Biochemist: The starting design is a 70-residue minibinder: MSEEEKKILMEIAKDFSELLKDFDKLSPEENRKKIQEFKKKASDLSDSPEVNSFMRFLLAVYIYELEKRQ

Its target is a tRNA nuclease CdiA C-terminal domain-containing protein from an unclassified Collinsella: MEGVRPEELLDLWAQFKDIDEDESLTRVEKDAAKRAVLGSPGPPVVYKKPKETFAHERGGSYDLAAHEALRAAGHEVVVRKEDAPEGFSNIDLLLDGRLCELKSPTSDVSGINGLRFIERNIRKAVWQFEKVEGGPVRPSIVVLNCEEVPVTREDALKRVRLEMSRHDIDRVILLTRGGAIDDIKK

How does the binder sit?

Structural biologist: Its first and third helices cover target Pro6, Leu9 and Trp13, with binder Phe54 and Phe57 supplying aromatic bulk. The third also reaches target Trp127 and Lys131. All structures and binding effects here are computed, and would need confirming by experiment.

Biochemist: Binder Asp24 lies near target Glu2, Asn52 has no stable partner, and Leu59 touches target Gly134 and Gly135. Would D24S, N52W and L59R change binding?

Structural biologist: Yes, it is predicted to be far stronger, making this the incumbent, the design that further mutations build on. The binder repositions. Ser24 hydrogen-bonds to target Glu2, Trp52 covers target Glu148, Val149, Pro150 and Arg177, and Arg59 salt-bridges target Glu148. Relieved repulsion, added burial and charge pairing could all contribute.

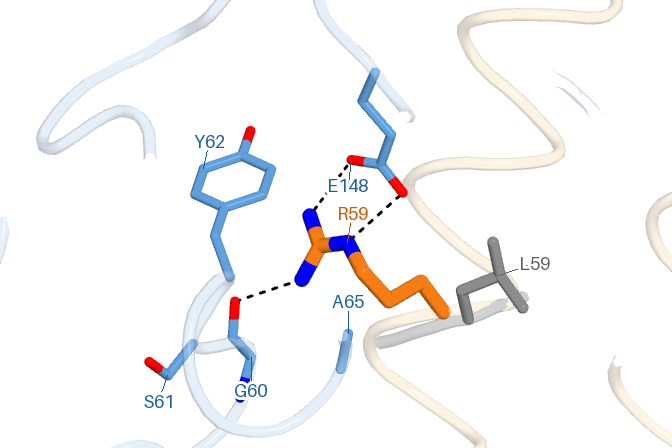
L59R near target Tyr62, Ala65 and Glu148, with the old binder overlaid on the new pose (old side chain gray, new orange, target blue). Dashes in these pictures mark polar contacts in a single prediction; the text goes by what most predictions agree on, which may be fewer bonds.

Biochemist: Binder Gln36 now meets target Ala69 and Ala72, Leu58 meets target Leu9, and Arg59 meets target Tyr62, Ala65 and Glu148. Do Q36L, L58H and R59K strengthen or weaken binding?

Structural biologist: They are predicted to weaken it greatly. Leu36 and His58 lose their partners, while Lys59 keeps the salt bridge but leaves target Ala65. Preserving that charge pair is apparently not enough.

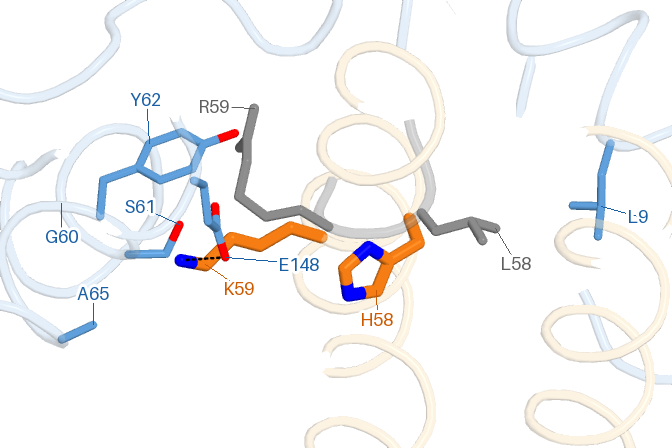
R59K and L58H with target Leu9, Tyr62 and Glu148.

Biochemist: What do K25H, K39H, W52Y and R59L do? Binder Lys25 is free, Lys39 pairs with target Glu147, and Trp52 and Arg59 share target Glu148.

Structural biologist: Predicted binding falls sharply. The binder moves, Tyr52 only grazes the target, and the other three make no lasting contact. Removing two positive charges and the larger ring probably loosens the hold on this acidic patch.

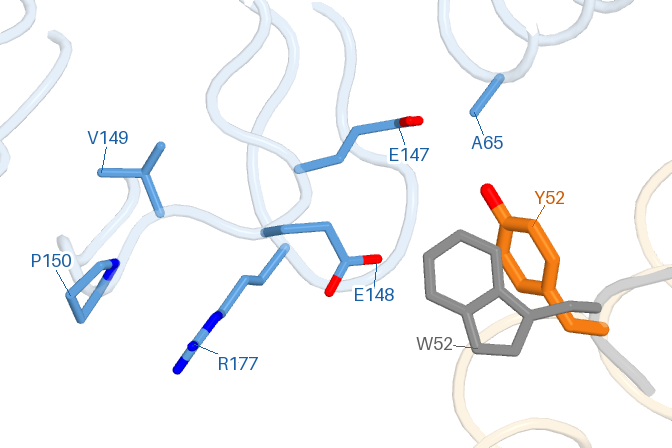
W52Y beside target Glu147, Glu148, Pro150 and Arg177.

Biochemist: Binder Phe16 and Phe57 both touch target Leu9, and Tyr64 hydrogen-bonds to target Asp31. Do F16M, F57L and Y64L improve affinity?

Structural biologist: No, computed affinity drops steeply. Met16 keeps target Leu9, but Leu57 loses it while retaining Leu12, Trp13 and Phe16 on the target. Leu64 has no hydroxyl to offer. Aromatic rings may fill this surface better.

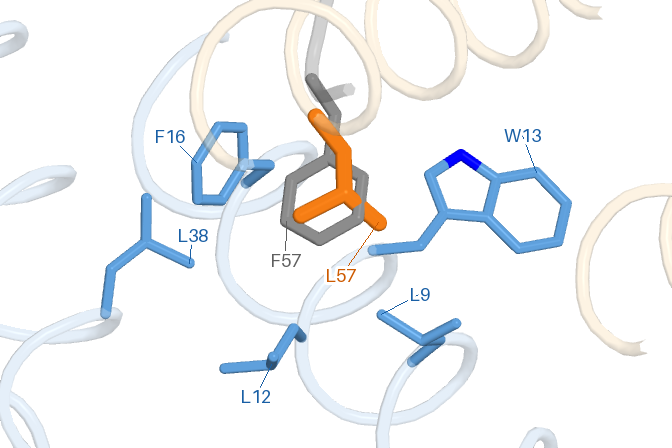
F57L among target Leu9, Leu12, Trp13 and Phe16.

Biochemist: Binder Ser43 contacts target Arg177, Arg56 lies against target Val109 and Glu148, and Tyr64 and Glu67 meet target Arg35. Would S43Y, R56A, Y64W and E67D alter binding?

Structural biologist: Yes, it is expected to be much weaker. Trp64 hydrogen-bonds to target Ser40, but Tyr43 loses the backbone bond to Arg177, Ala56 hardly reaches Glu148, and the shorter Asp67 drops the Arg35 salt bridge. Those losses plausibly outweigh the gain.

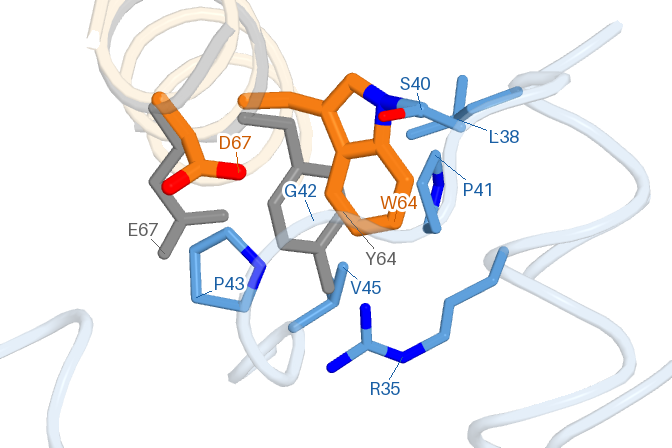
Y64W and E67D near target Arg35, Ser40 and Pro43.

Biochemist: Binder Ser17 hydrogen-bonds to the target's Val4 backbone, Arg59 pairs with target Glu148, and Lys68 skims target Ser40. Which way do S17M, R59H and K68D move binding?

Structural biologist: Toward much weaker predicted binding. Met17 trades its hydrogen bond for nonpolar contact, and His59 keeps only target Ala65. Asp68 bonds to Ser40, which seemingly cannot offset the lost polar links.

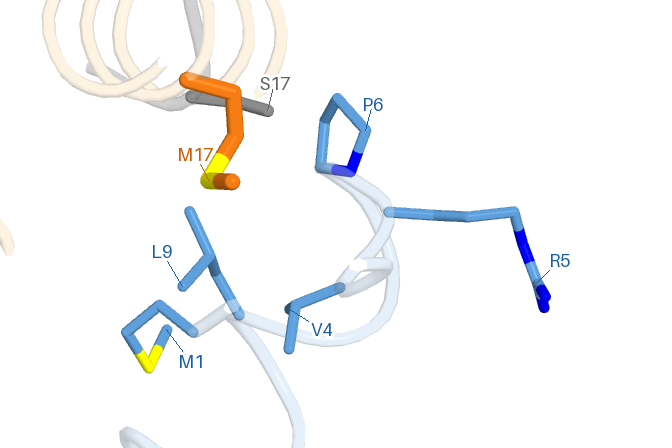
S17M beside target Val4, Pro6 and Leu9.

Biochemist: What about K39R, L66A and K68Q? Binder Lys39 pairs with target Glu147, Leu66 rests on target Glu68, and Lys68 makes only glancing contact.

Structural biologist: Modelled binding weakens greatly. In an altered pose, Gln68 bonds to target Ser40, Ala66 loses contact, and Arg39 misses Glu147. Keeping a charge does not guarantee its salt bridge, perhaps because geometry matters too.

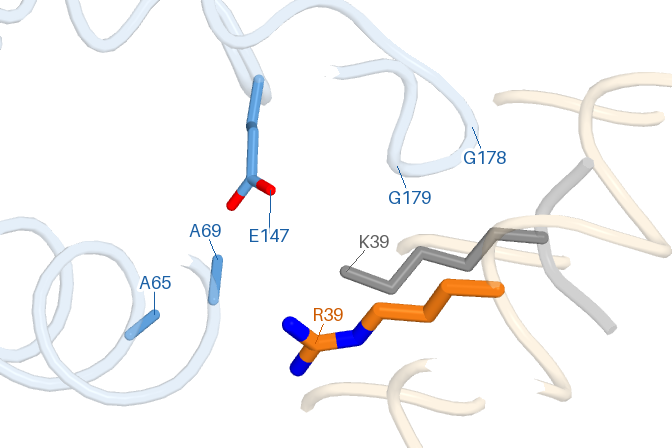
K39R near target Glu147, Gly178 and Gly179.

Biochemist: Binder Lys25 is unpartnered, Ser46 has a backbone hydrogen bond to target Arg177, and Tyr62 and Tyr64 bond to target Glu68 and Asp31 respectively. Do K25Q, S46Y, Y62R and Y64W raise affinity?

Structural biologist: No, predicted affinity is far lower. Gln25 and Tyr46 hold nothing, and Trp64 lacks the Asp31 bond. Arg62 salt-bridges Glu68 as binder Arg32 stops doing so, suggesting that the arginines compete.

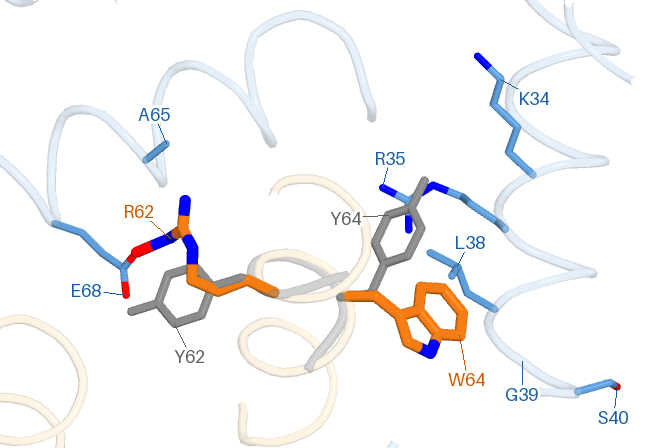
Y64W and Y62R with target Arg35, Leu38 and Glu68.

Biochemist: Binder Arg56 touches target Glu148, Tyr62 and Leu66 touch target Glu68, and Glu67 pairs with target Arg35. Would a design with R56K, Y62F, L66Y and E67M bind differently?

Structural biologist: Yes, far more weakly in the prediction. The binder relocates and all four positions disengage. Losing the hydroxyl and carboxylate may contribute, but no single cause is separable.

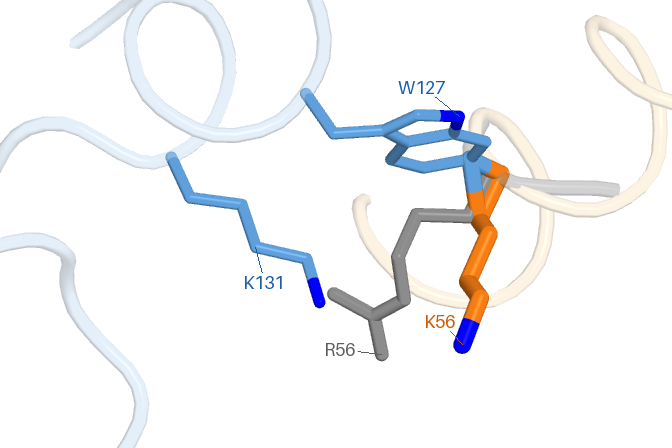
R56K near target Trp127 and Lys131, with the old binder overlaid on the new pose.

Biochemist: Binder Met10 touches target Leu10, Val51 grazes target Arg177, Ser53 hydrogen-bonds to target Trp13, and Arg56 meets target Glu148. Do M10Q, V51I, S53N and R56L help or hurt?

Structural biologist: They are predicted to hurt binding badly. As the binder shifts, Gln10 and Ile51 make little or no contact, Asn53 touches Trp13 without the hydrogen bond, and Leu56 moves to target Phe54. Both the nonpolar and acidic patches seem less well matched.

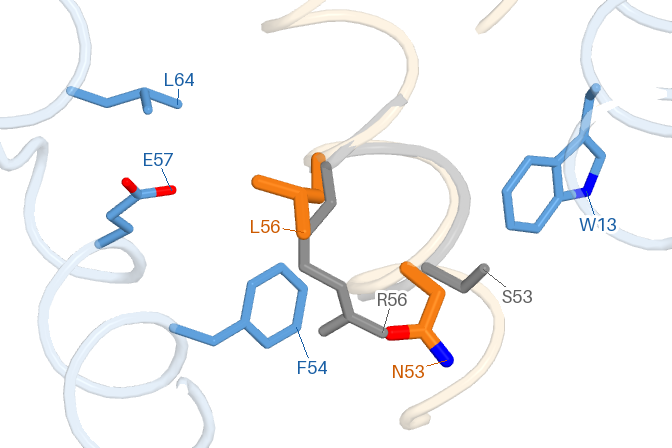
R56L and S53N near target Trp13 and Phe54, with the old binder overlaid on the new pose.

Biochemist: Binder Ala13 sits against target Pro6 and Leu10, Phe16 against target Leu9, and Val61 against target Met1 and Leu38, which Lys68 brushes. What do A13L, F16Y, V61I and K68L do?

Structural biologist: They greatly weaken computed binding. Ile61 keeps its partners and Leu68 stays marginal, but Leu13 swaps Pro6 for Leu9, which Tyr16 now scarcely reaches. Extra bulk may unseat the first helix.

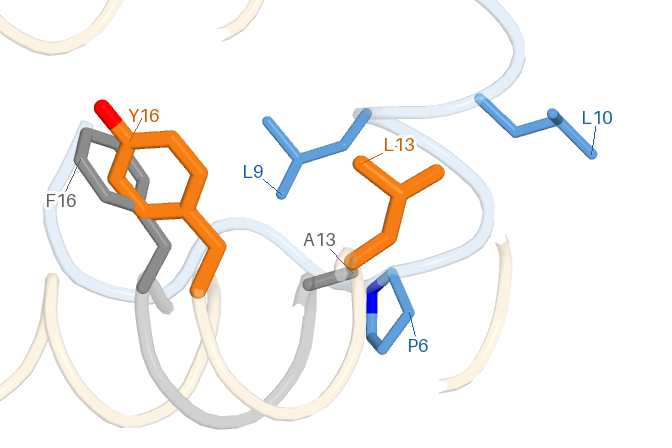
A13L and F16Y against target Pro6, Leu9 and Leu10.

Biochemist: Binder Lys21 grazes target Glu2, Arg32 and Arg59 pair with target Glu68 and Glu148, and Glu65 bonds to the target's Met1 backbone. Do K21R, R32I, R59S and E65F improve affinity?

Structural biologist: No, expected affinity drops heavily. Arg21 is free, Ile32 and Phe65 retain only packing, and Ser59 hydrogen-bonds to Glu148. The missing salt bridges are a likely cost.

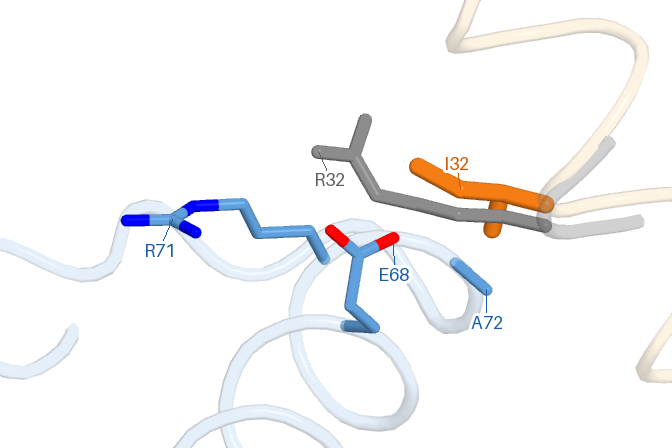
R32I beside target Glu68, Arg71 and Ala72.

Biochemist: Binder Lys14 touches target Pro6, Leu20 and Val61 touch target Met1, and Glu67 pairs with target Arg35. Would K14F, L20P, V61I and E67K change binding?

Structural biologist: Yes, it is predicted to be far weaker. The placement is too uncertain to read contacts from. Proline may disrupt the first helix, and Lys67 could repel Arg35.

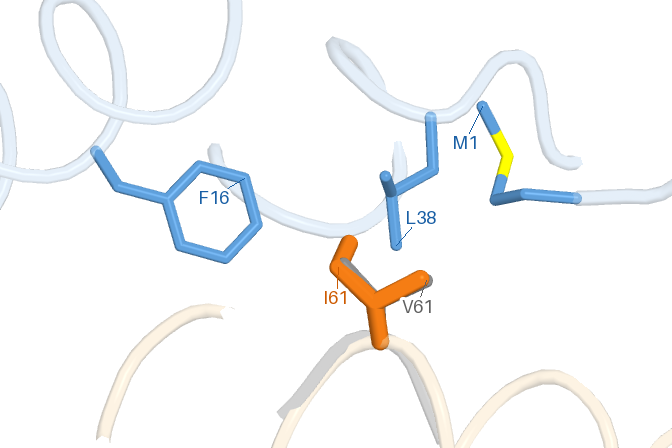
V61I with target Met1, Phe16 and Leu38.

Biochemist: Binder Leu20 meets target Met1, Lys25 is free, and Phe54 covers target Leu9, Leu10 and Trp13. Do L20Y, K25T and F54L strengthen or weaken binding?

Structural biologist: Neither; predicted binding stays about the same, and the incumbent stands. Tyr20 adds target Glu2, Thr25 stays free, and Leu54 keeps Leu10 and Trp13. These positions may be tolerant, or the effects may cancel.

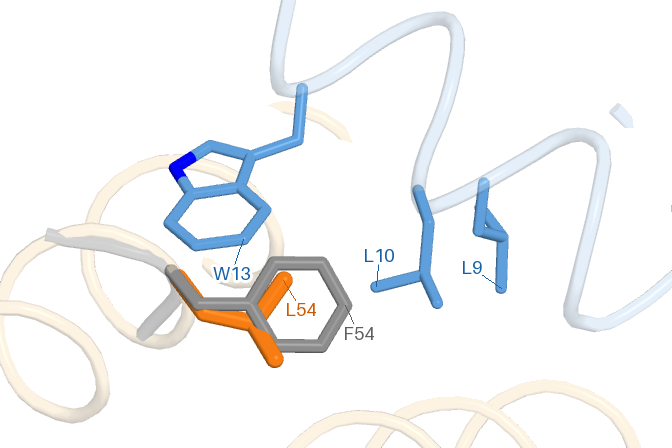
F54L against target Leu9, Leu10 and Trp13.

Biochemist: Binder Arg32 and Arg59 salt-bridge target Glu68 and Glu148, while Met55 and Ala60 skim target Glu148 and Phe16. What do R32K, M55I, R59Q and A60V do?

Structural biologist: They sharply weaken modelled binding. Val60 settles against target Phe16, but the binder moves and the other three lose contact. The arginines probably help set its orientation.

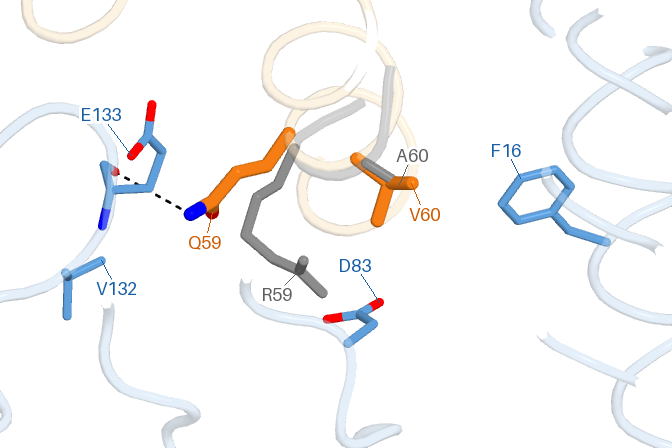
R59Q and A60V near target Phe16, Asp83 and Glu133, with the old binder overlaid on the new pose.

Biochemist: Binder Lys40 shares a backbone bond with target Gly178, Arg56 touches target Val109 and Glu148, Ile63 meets target Leu64 and Ala65, and Leu66 meets target Glu68. Do K40V, R56I, I63V and L66R improve affinity?

Structural biologist: No, predicted affinity falls a long way. Ile56 keeps its partners, but Val40 loses the bond and Val63 disengages. Arg66 takes over the Glu68 salt bridge from binder Arg32, again suggesting competition.

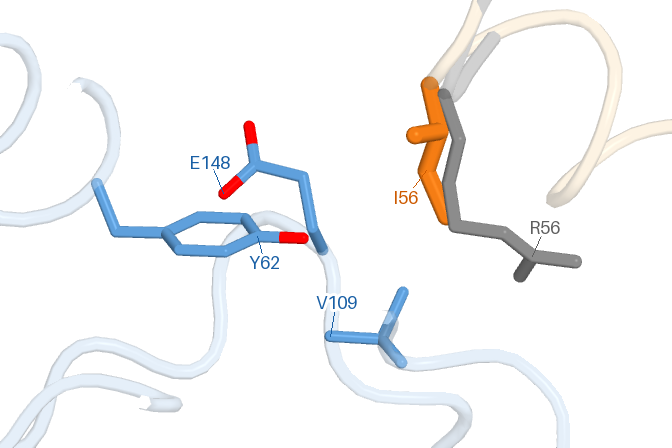
R56I near target Tyr62, Val109 and Glu148.

Biochemist: Binder Ala13 faces target Pro6 and Leu10, Glu65 bonds to target Met1, and Leu66 touches target Glu68. Would A13W, E65L and L66H make a difference?

Structural biologist: Yes, computed binding is much weaker. The binder is displaced, with Trp13 on target Met1 and Leu9, Leu65 lacking the hydrogen bond, and His66 free. As with leucine, position 13 may have too little room.

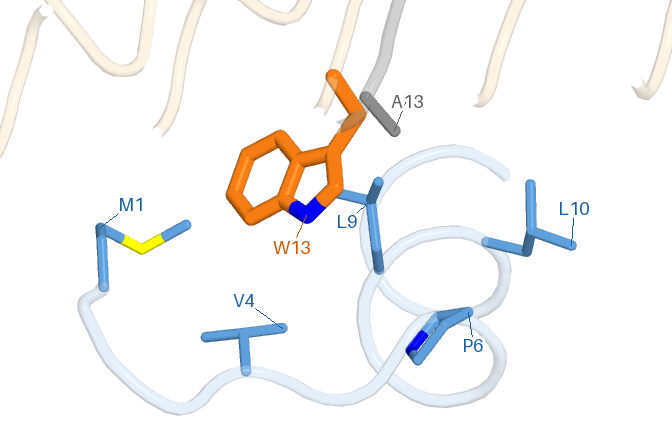
A13W among target Met1, Pro6, Leu9 and Leu10.

Biochemist: Binder Lys7 and Lys33 have no stable partners, Leu58 touches target Leu9, and Ile63 touches target Leu64 and Ala65. Do K7R, K33Q, L58F and I63V strengthen or weaken binding?

Structural biologist: They are predicted to strengthen it, giving a new incumbent. Gln33 hydrogen-bonds to the target's Ala72 backbone, and Val63 meets target Ser61 and Leu64. Binder Lys25 pairs with target Glu2 as Ser24 lets go. The new polar links may help, though no mutation is isolated. Arg7 and Phe58 have no lasting contacts to explain any contribution.

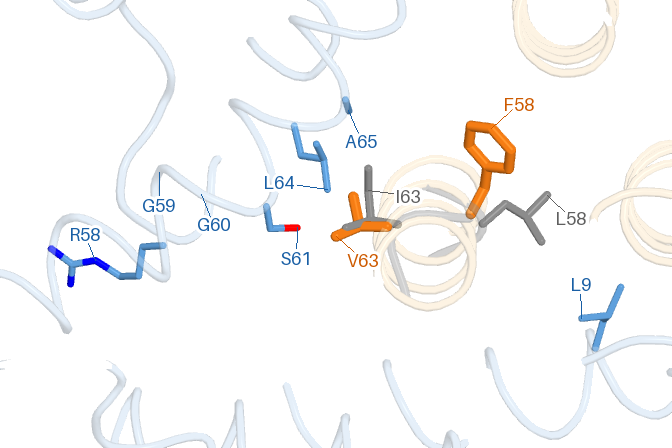
I63V and L58F with target Leu9, Ser61 and Leu64.

Biochemist: Which design is best overall?

Structural biologist: That one, predicted to bind far better than the start. It carries K7R, D24S, K33Q, N52W, L58F, L59R and I63V: MSEEEKRILMEIAKDFSELLKDFSKLSPEENRQKIQEFKKKASDLSDSPEVWSFMRFFRAVYVYELEKRQ

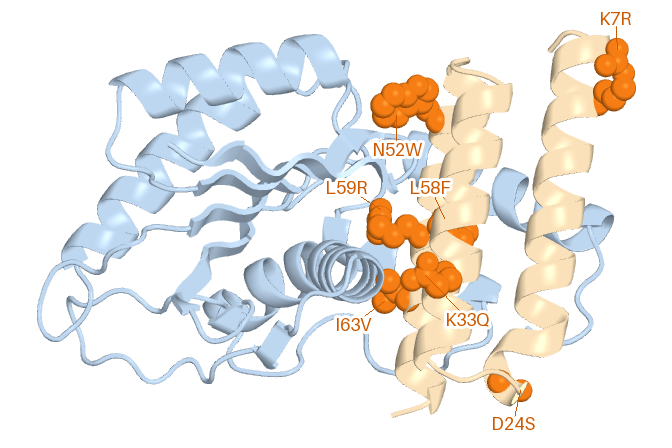
The final complex, with the target pale blue, the binder pale orange and mutated side chains as orange spheres.

Biochemist: So what does this target want?

Structural biologist: The predictions favor covering two regions. Around target Pro6, Leu9 and Trp13, they favor nonpolar binder residues, namely small Ala13, aromatic Phe16 and Phe57, and phenylalanine or perhaps leucine at 54, with hydrogen bonds from Ser17 and Ser53. On the acidic side, they favor binder Arg32, Lys39 and Arg59 facing target Glu68, Glu147 and Glu148, with a broad Trp52 ring over target Pro150 and Arg177. At the edges, binder Gln33 and Glu65 bond to the target's backbone, and Glu67 pairs with target Arg35.

They disfavor designs with bulk at binder position 13, proline in the first helix, a replacement for Arg59, or a rival arginine beside target Glu68. Since the mutations come in groups, each preference remains an inference.